# Side-chain choices in a minibinder against a Bacteroidales DUF3168 domain-containing protein

Target sequence: MDDDIYPRAIRHIDLWNHNVEFIEQEDAWARPAVFVEFGPIEWEPFKCGCYRGRGNVVIHTVTDWMEGRHDRAFALSDAVVGALDGLCGAGFSGLTLLQTQTNHNHEDILENLDTFTVRYLREV

Starting binder, 76 residues: GRREHLRRAAEAYARLREELKDRLTPEEIFRAFVMEYLREVAYAGRPPEEIERAKREIRREFLRGVRARRARRAAR

Predicted structure:
């Protein structure tokens, strides 16, 4: 319906540090939350003085479990994907959605994982 | 639309890259950009002063983390 509703819903953004797995041990964070996981970059030589890299970025969109009302969580995930898919710039390219996964590993939480592949170029 | 979104994102990334190119590697700049750009998704429609405060806090936190990691590596 109105796109500004779901972007405004995000209350917390941080780097991923296994936050859902240790929810009882962490300070409370407001939901919906987005956590960004930057995967390792595998570098290889590319021409003299340059390296090419490949890695993944995983976006964890975490919402309250609302039986029968998961459409808001999916819409939020879609909005995040829409913000990132297709981006490129000097030094990176190919930021492209590779996989989407939904987890319900904690009774109070719905977690969507959107994995992007990304390629890097680095000059030494 | 999507074209305008991509254009704005490209401009924002270019500004950030120019600002940080002497302090951060290209991949670190990309990571900072992703964090700051997702703020745009999160804070659309909020008061401008709240958005600007959030942007500064996110950037400060990210740069502090980079400095801390580099300091630990240098001390080994």

The site on this DUF3168 protein combines a largely hydrophobic strand surface, including target Val36, Phe38 and Tyr120, with the end of a helix and the loop that follows, roughly target Ala83 to Phe92. Binder helix 1 lies against that helix end and loop, while helix 2 crosses the strands toward target Ile10.

All structures and binding effects here are model predictions, so experiments might show something different. Each trial modifies the best design so far, called the template. Residues belong to the binder unless labelled as the target's.

## Positions away from the contact surface

Trial 1 makes Phe62Tyr in helix 3, where the phenylalanine has no steady contact with the target. It scores above the starting design and becomes the template. Tyr62 also stays clear of the target, and Arg46 loses a hydrogen bond to the target Ile10 backbone, so the contacts do not explain the gain.

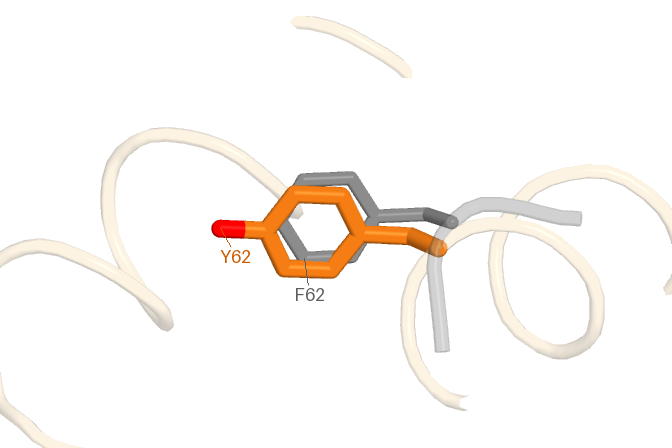
Phe62Tyr, with the old side chain gray and the new one orange; target residues, blue in close-ups, are too distant to appear here. These views use one predicted model apiece and draw its polar contacts as dashes; the text goes by what most predictions agree on, which may be fewer bonds.

Trial 2 tries Glu36Tyr, at a helix 2 position also lacking a regular target partner. The variant scores below the template. Tyrosine picks up no lasting contact, so the cost may lie within the binder, where glutamate is the better helix former.

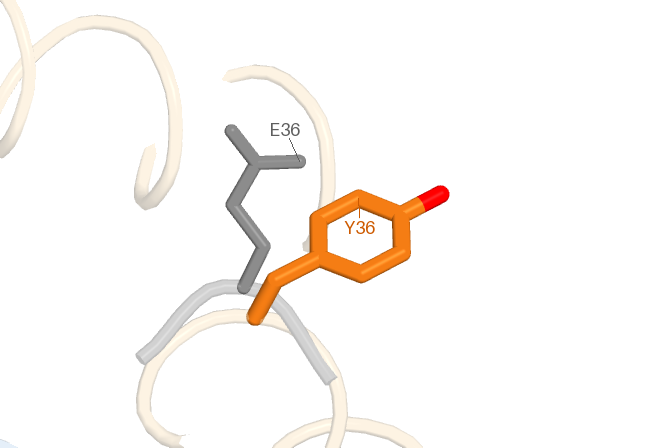
Glu36Tyr, with no target residue near enough to draw.

## Helix 1 and the target loop

Trial 3 combines His5Phe and Ala42Arg. His5 rests on target Ala83 and hydrogen-bonds to its backbone; Ala42 touches target Ile10 and shares a backbone hydrogen bond with target Arg8. The pair scores below the template, and the binder cannot be placed reliably. Losing histidine's hydrogen bond or crowding alanine's spot could each be responsible.

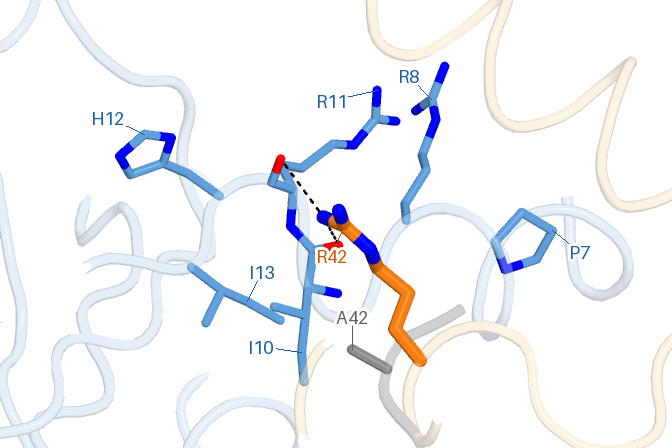
Ala42Arg beside target Arg8, Ile10, Arg11 and Ile13.

In trial 4, Arg2Trp replaces a residue that forms a salt bridge with target Asp85 and hydrogen-bonds to its backbone. This scores far below the template. The binding arrangement becomes uncertain, plausibly because a bulky, neutral indole cannot replace the charge pairing.

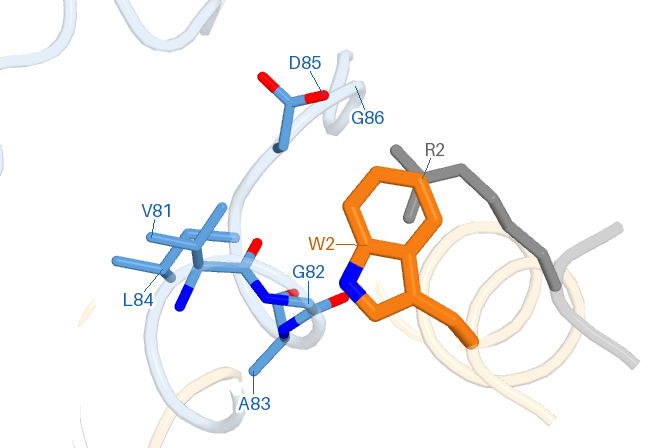
Arg2Trp laid onto the earlier design's pose, near target Ala83, Leu84 and Asp85.

Trial 5 is Tyr13Phe. The tyrosine lies against target Gly89, Ala90 and Phe92 and hydrogen-bonds to the backbone of that alanine. The result scores far below the template, with no dependable placement. Only the hydroxyl has been removed, which suggests that its hydrogen bond helps locate helix 1 on the loop.

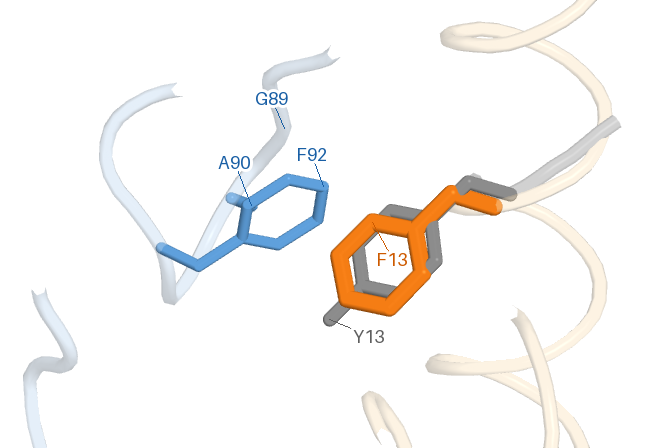
Tyr13Phe with target Gly89, Ala90 and Phe92.

Trial 6 pairs the same Tyr13Phe with Pro47Asp, at a loop position with no settled target contact. It too scores far below the template and leaves the pose unresolved. The missing hydroxyl could account for this, and the aspartate evidently offers no rescue.

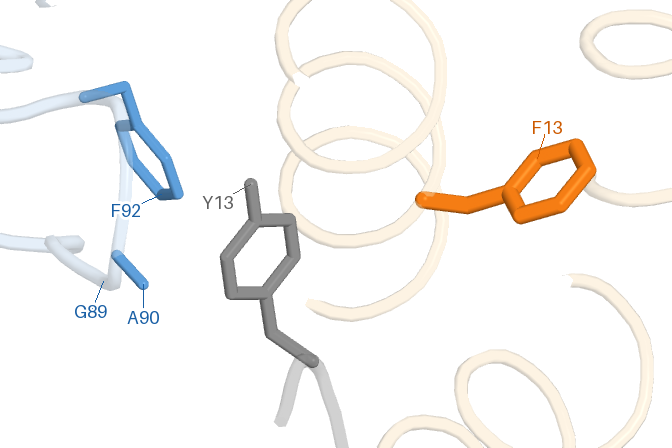
Tyr13Phe laid onto the earlier design's pose, beside target Gly89, Ala90 and Phe92.

## Helix 2 across the strands

Trial 7 introduces Arg39Val. The arginine touches target Ile13 and hydrogen-bonds to its backbone. This substitution scores far above the template and is carried forward. Val39 keeps the side-chain contact, Tyr43 now meets target Ile10 and Ile13, and Arg31 gains a hydrogen bond to the target Gly39 backbone. A compact hydrophobic residue probably suits this isoleucine patch and lets the helix settle more closely.

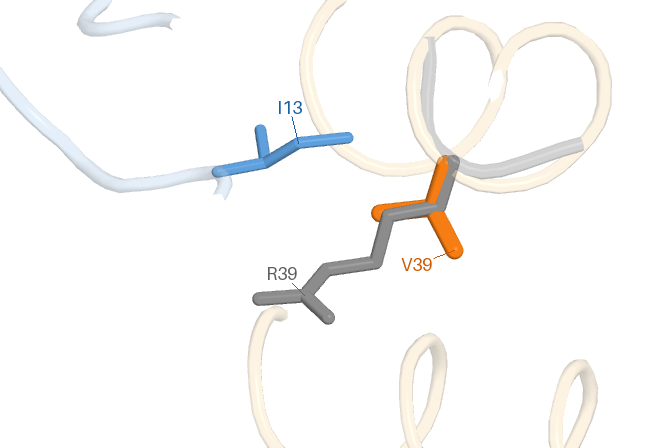
Arg39Val next to target Ile13.

Trial 8 makes Glu27Leu and Met35Phe. Glu27 contacts target Ile41, Trp43 and Tyr120 and forms a salt bridge with target Arg122; Met35 lies on target Asp14, Leu15, Val36 and Phe38. Together they score far below the template. Leu27 retains only target Ile41 and Tyr120, while Phe35 adds target Ile13. Elsewhere, the Arg2 salt bridge, the Arg31 hydrogen bond and the contact of Leu38 with target Leu84 disappear. The rigid ring may displace the helix, though neither substitution is isolated.

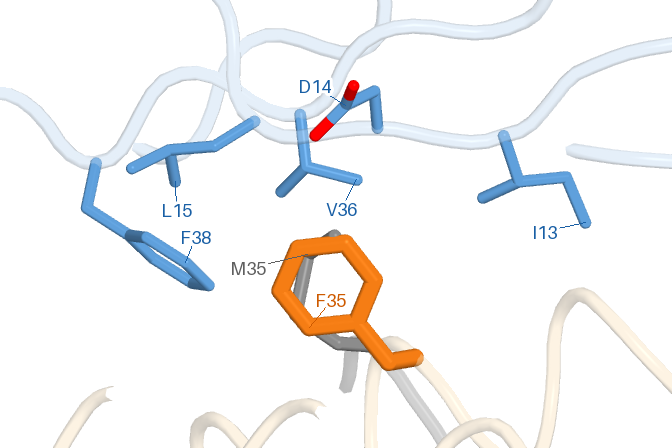
Met35Phe among target Ile13, Asp14, Leu15, Val36 and Phe38.

Trial 9 tests Tyr37Met, where the tyrosine leans on target Leu87. It scores far below the template. The binder adopts a different pose, with Met37 against target Phe38, so in this sequence the ring may help hold the original orientation.

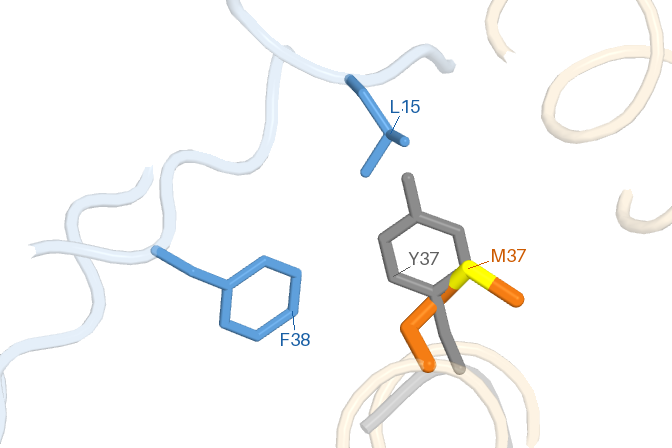
Tyr37Met near target Leu15 and Phe38, with the old binder laid onto the new pose.

Trial 10 combines Tyr13Leu with Arg31Met. Tyr13 holds the loop around target Ala90, while Arg31 touches target Phe38 and bonds to the target Gly39 backbone. The variant scores far below the template, and no trustworthy pose emerges. Neither new side chain can make the old hydrogen bonds; given trial 5, the change at position 13 might be enough.

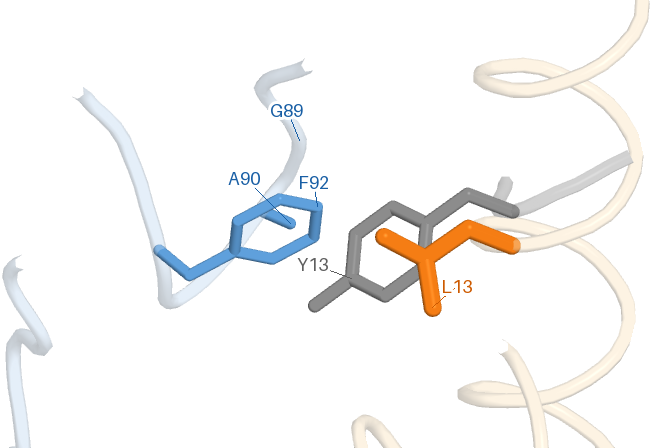
Tyr13Leu facing target Gly89, Ala90 and Phe92.

Trial 11 brings Arg17Tyr and Met35Leu. Arg17 touches target Ala90 and bonds to its backbone, and Met35 still spans target Asp14, Leu15, Val36 and Phe38. Scoring above the template, this pair is kept. Tyr17 contacts target Ala90 without the hydrogen bond, Leu35 keeps all its partners except target Asp14, and Phe33 leaves target Leu87. Leucine may fit the nonpolar strand surface with less flexibility than methionine, but either substitution could supply the gain.

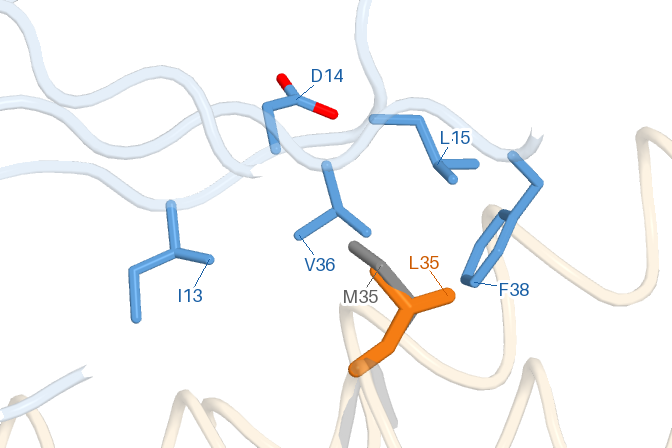
Met35Leu with target Ile13, Asp14, Leu15, Val36 and Phe38.

## The rim and the central hydrophobic patch

Trial 12 makes Tyr17Leu and Arg46Val. Tyr17 sits on target Ala90, and Arg46 hydrogen-bonds to the target Ile10 backbone. This design scores far below the template. Leu17 only grazes the alanine, and Val46 has no persistent partner. Phe33 regains target Leu87, but Arg31 loses its hydrogen bond, Leu35 leaves target Phe38 and Tyr43 leaves target Ile10. Loosening both ends of the interface may shift everything between them.

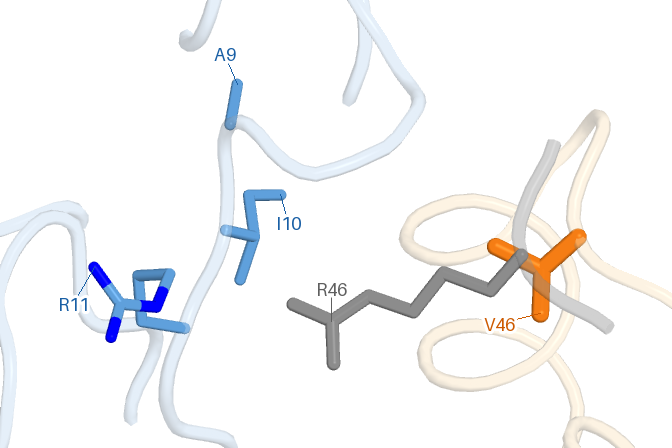
Arg46Val beside target Ala9, Ile10 and Arg11.

Trial 13 joins Glu27Leu and Tyr37Met. Glu27 has the partners described in trial 8, while Tyr37 now rests on target Ala83. The combination scores above the template and replaces it. Leu27 contacts target Ile41 and Tyr120, giving up target Trp43 and the salt bridge, and Met37 reaches target Ala83 and Leu84. Phe30 trades target Val118 for Phe38, Phe33 gains target Leu87 and Leu38 gains target Val80, although Arg31 loses its hydrogen bond and Leu35 loses target Phe38.

Better hydrophobic packing plausibly outweighs the lost polar contacts. Both substitutions appeared in poorly scoring variants in trials 8 and 9, so their value seems to depend on context, perhaps on each other or on Leu35.

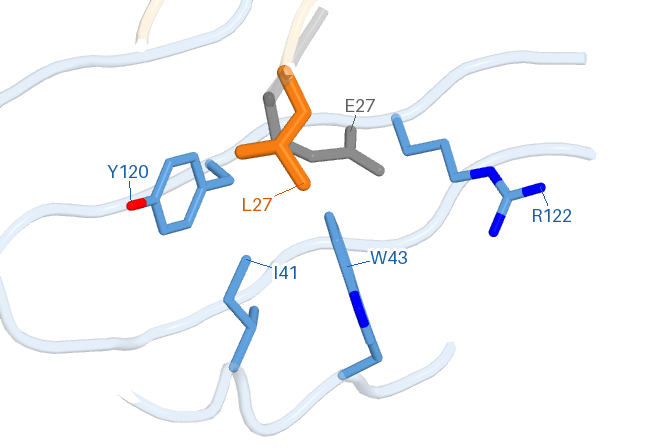
Glu27Leu with target Ile41, Trp43, Tyr120 and Arg122.

Trial 14 is Phe30Val, at a ring nestled among target Phe38, Val57, Phe92, Leu95 and Tyr120. It scores far below the template, and the binder's position becomes unclear. Valine is probably too short to fill this hydrophobic pocket.

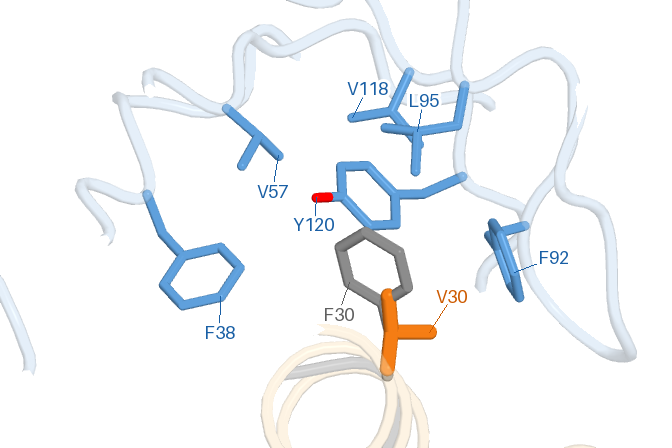
Phe30Val among target Phe38, Val57, Phe92, Leu95, Val118 and Tyr120.

Trial 15 applies Tyr17Val and Tyr43Trp to residues touching target Ala90 and Arg8, respectively. It scores about level with the template, which stays. Neither new side chain keeps a steady contact, and Ala42 loses a backbone hydrogen bond with target Ala9. These rim contacts apparently contribute little here.

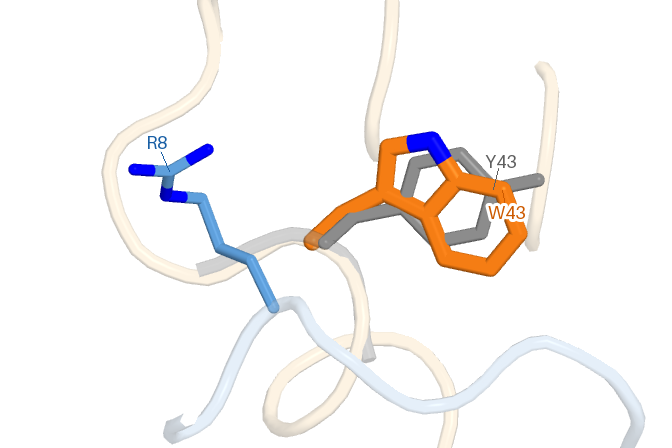
Tyr43Trp near target Arg8.

In trial 16, Leu35Met and Ile58Leu alter a leucine on target Leu15 and Val36 and a helix 3 isoleucine on target Ile13. The variant roughly ties with the template and is not adopted. Met35 adds target Asp14, Leu58 hardly reaches target Ile13, and Tyr17 slips off target Ala90. These conservative swaps may be neutral or may offset each other.

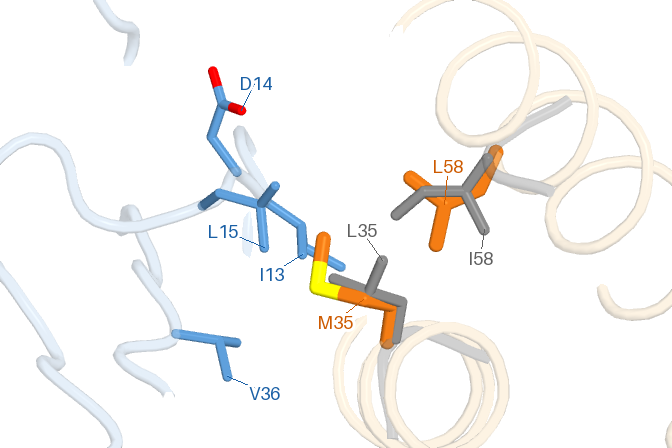
Leu35Met and Ile58Leu with target Ile13, Asp14, Leu15 and Val36.

Trial 17 couples Phe30Thr, in the hydrophobic pocket, with Ala42Val, where alanine touches target Ile10 and bonds backbone to backbone with target Ala9. The pair scores far below the template. Thr30 reaches only target Phe92 and Tyr120, and Val42 moves to target Ile13 and Val34. Among other shifts, the Tyr13 hydrogen bond switches from target Ala90 to Gly91. An underfilled pocket would agree with trial 14, though extra bulk at position 42 may also hurt.

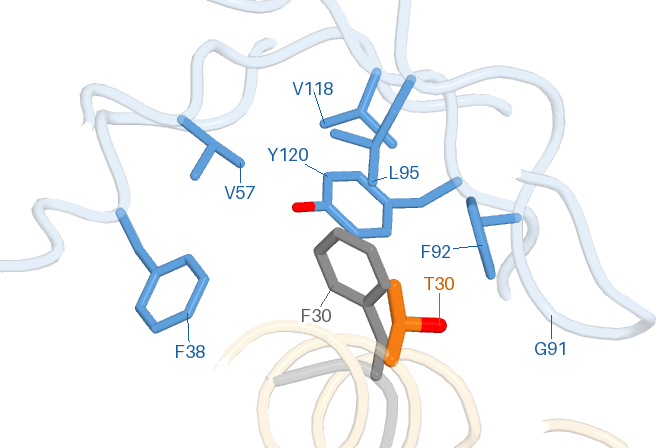
Phe30Thr with target Phe38, Val57, Phe92, Leu95 and Tyr120.

Trial 18 makes Tyr17Arg and Met37Gln, where tyrosine touches target Ala90 and methionine touches target Ala83 and Leu84. It scores on a par with the template, so neither substitution is kept. Arg17 restores the hydrogen bond to target Ala90, Gln37 retains only target Leu84, and Phe30 loses target Leu95. The regained bond may balance the thinner packing.

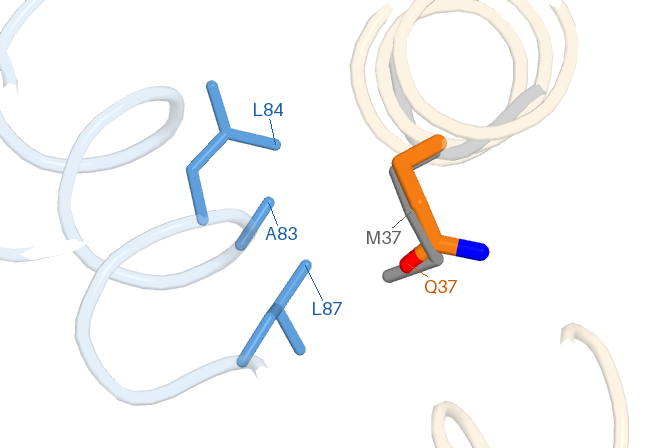
Met37Gln beside target Ala83, Leu84 and Leu87.

Trial 19 tries Leu27Trp and Leu35Val. Leu27 lies on target Ile41 and Tyr120, and Leu35 on target Leu15 and Val36. This variant scores below the template. Trp27 adds target Trp43 and Arg122, and Phe30 regains target Val118, but Val35 leaves its strand partners for target Phe22. Valine may be too short for that surface, although a cost from tryptophan cannot be excluded.

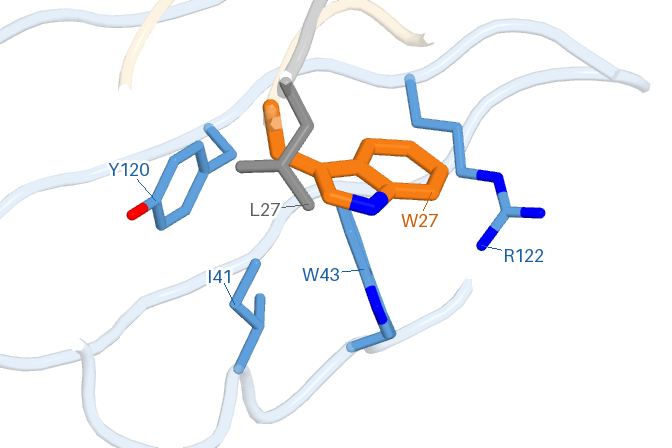
Leu27Trp with target Ile41, Trp43, Tyr120 and Arg122.

## The whole interface

The best design comes from trial 13 and scores far above the start. It carries Arg17Tyr, Glu27Leu, Met35Leu, Tyr37Met, Arg39Val and Phe62Tyr, and its interface is predicted with confidence.

Final sequence: GRREHLRRAAEAYARLYEELKDRLTPLEIFRAFVLEMLVEVAYAGRPPEEIERAKREIRREYLRGVRARRARRAAR

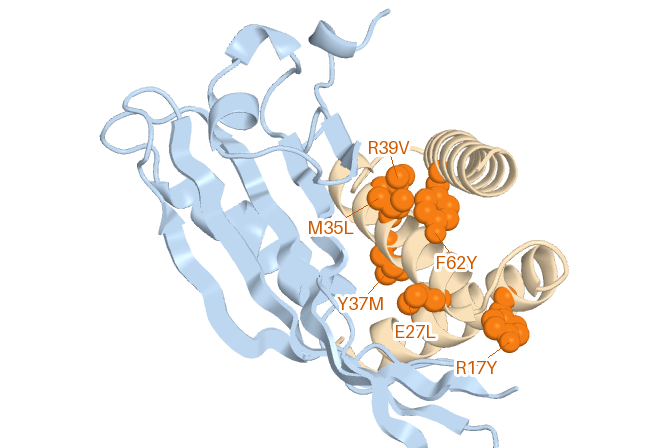
The final complex, with the target pale blue, the binder pale orange and side chains that differ from the start as orange spheres.

The predictions favor a hydrophobic helix 2 supported by specific polar contacts from helix 1. The clearest anchors are Phe30, a large aromatic in the pocket around target Phe92 and Tyr120; Tyr13, whose hydroxyl reaches the target Ala90 backbone; and Arg2, a positive charge opposite target Asp85.

Around them, the favored choices are a compact valine at position 39 against target Ile13, and leucine or methionine at 35 over target Leu15 and Val36. Leu27 and Met37 are favored together in this background, while positions 17 and 43 appear more tolerant. Keeping Ala42 small and retaining Arg46 looks prudent, though that evidence comes only from paired substitutions.

For predicted binding, avoid shrinking Phe30, removing the Tyr13 hydroxyl or trading the Arg2 charge for aromatic bulk, and be wary of phenylalanine or valine at position 35.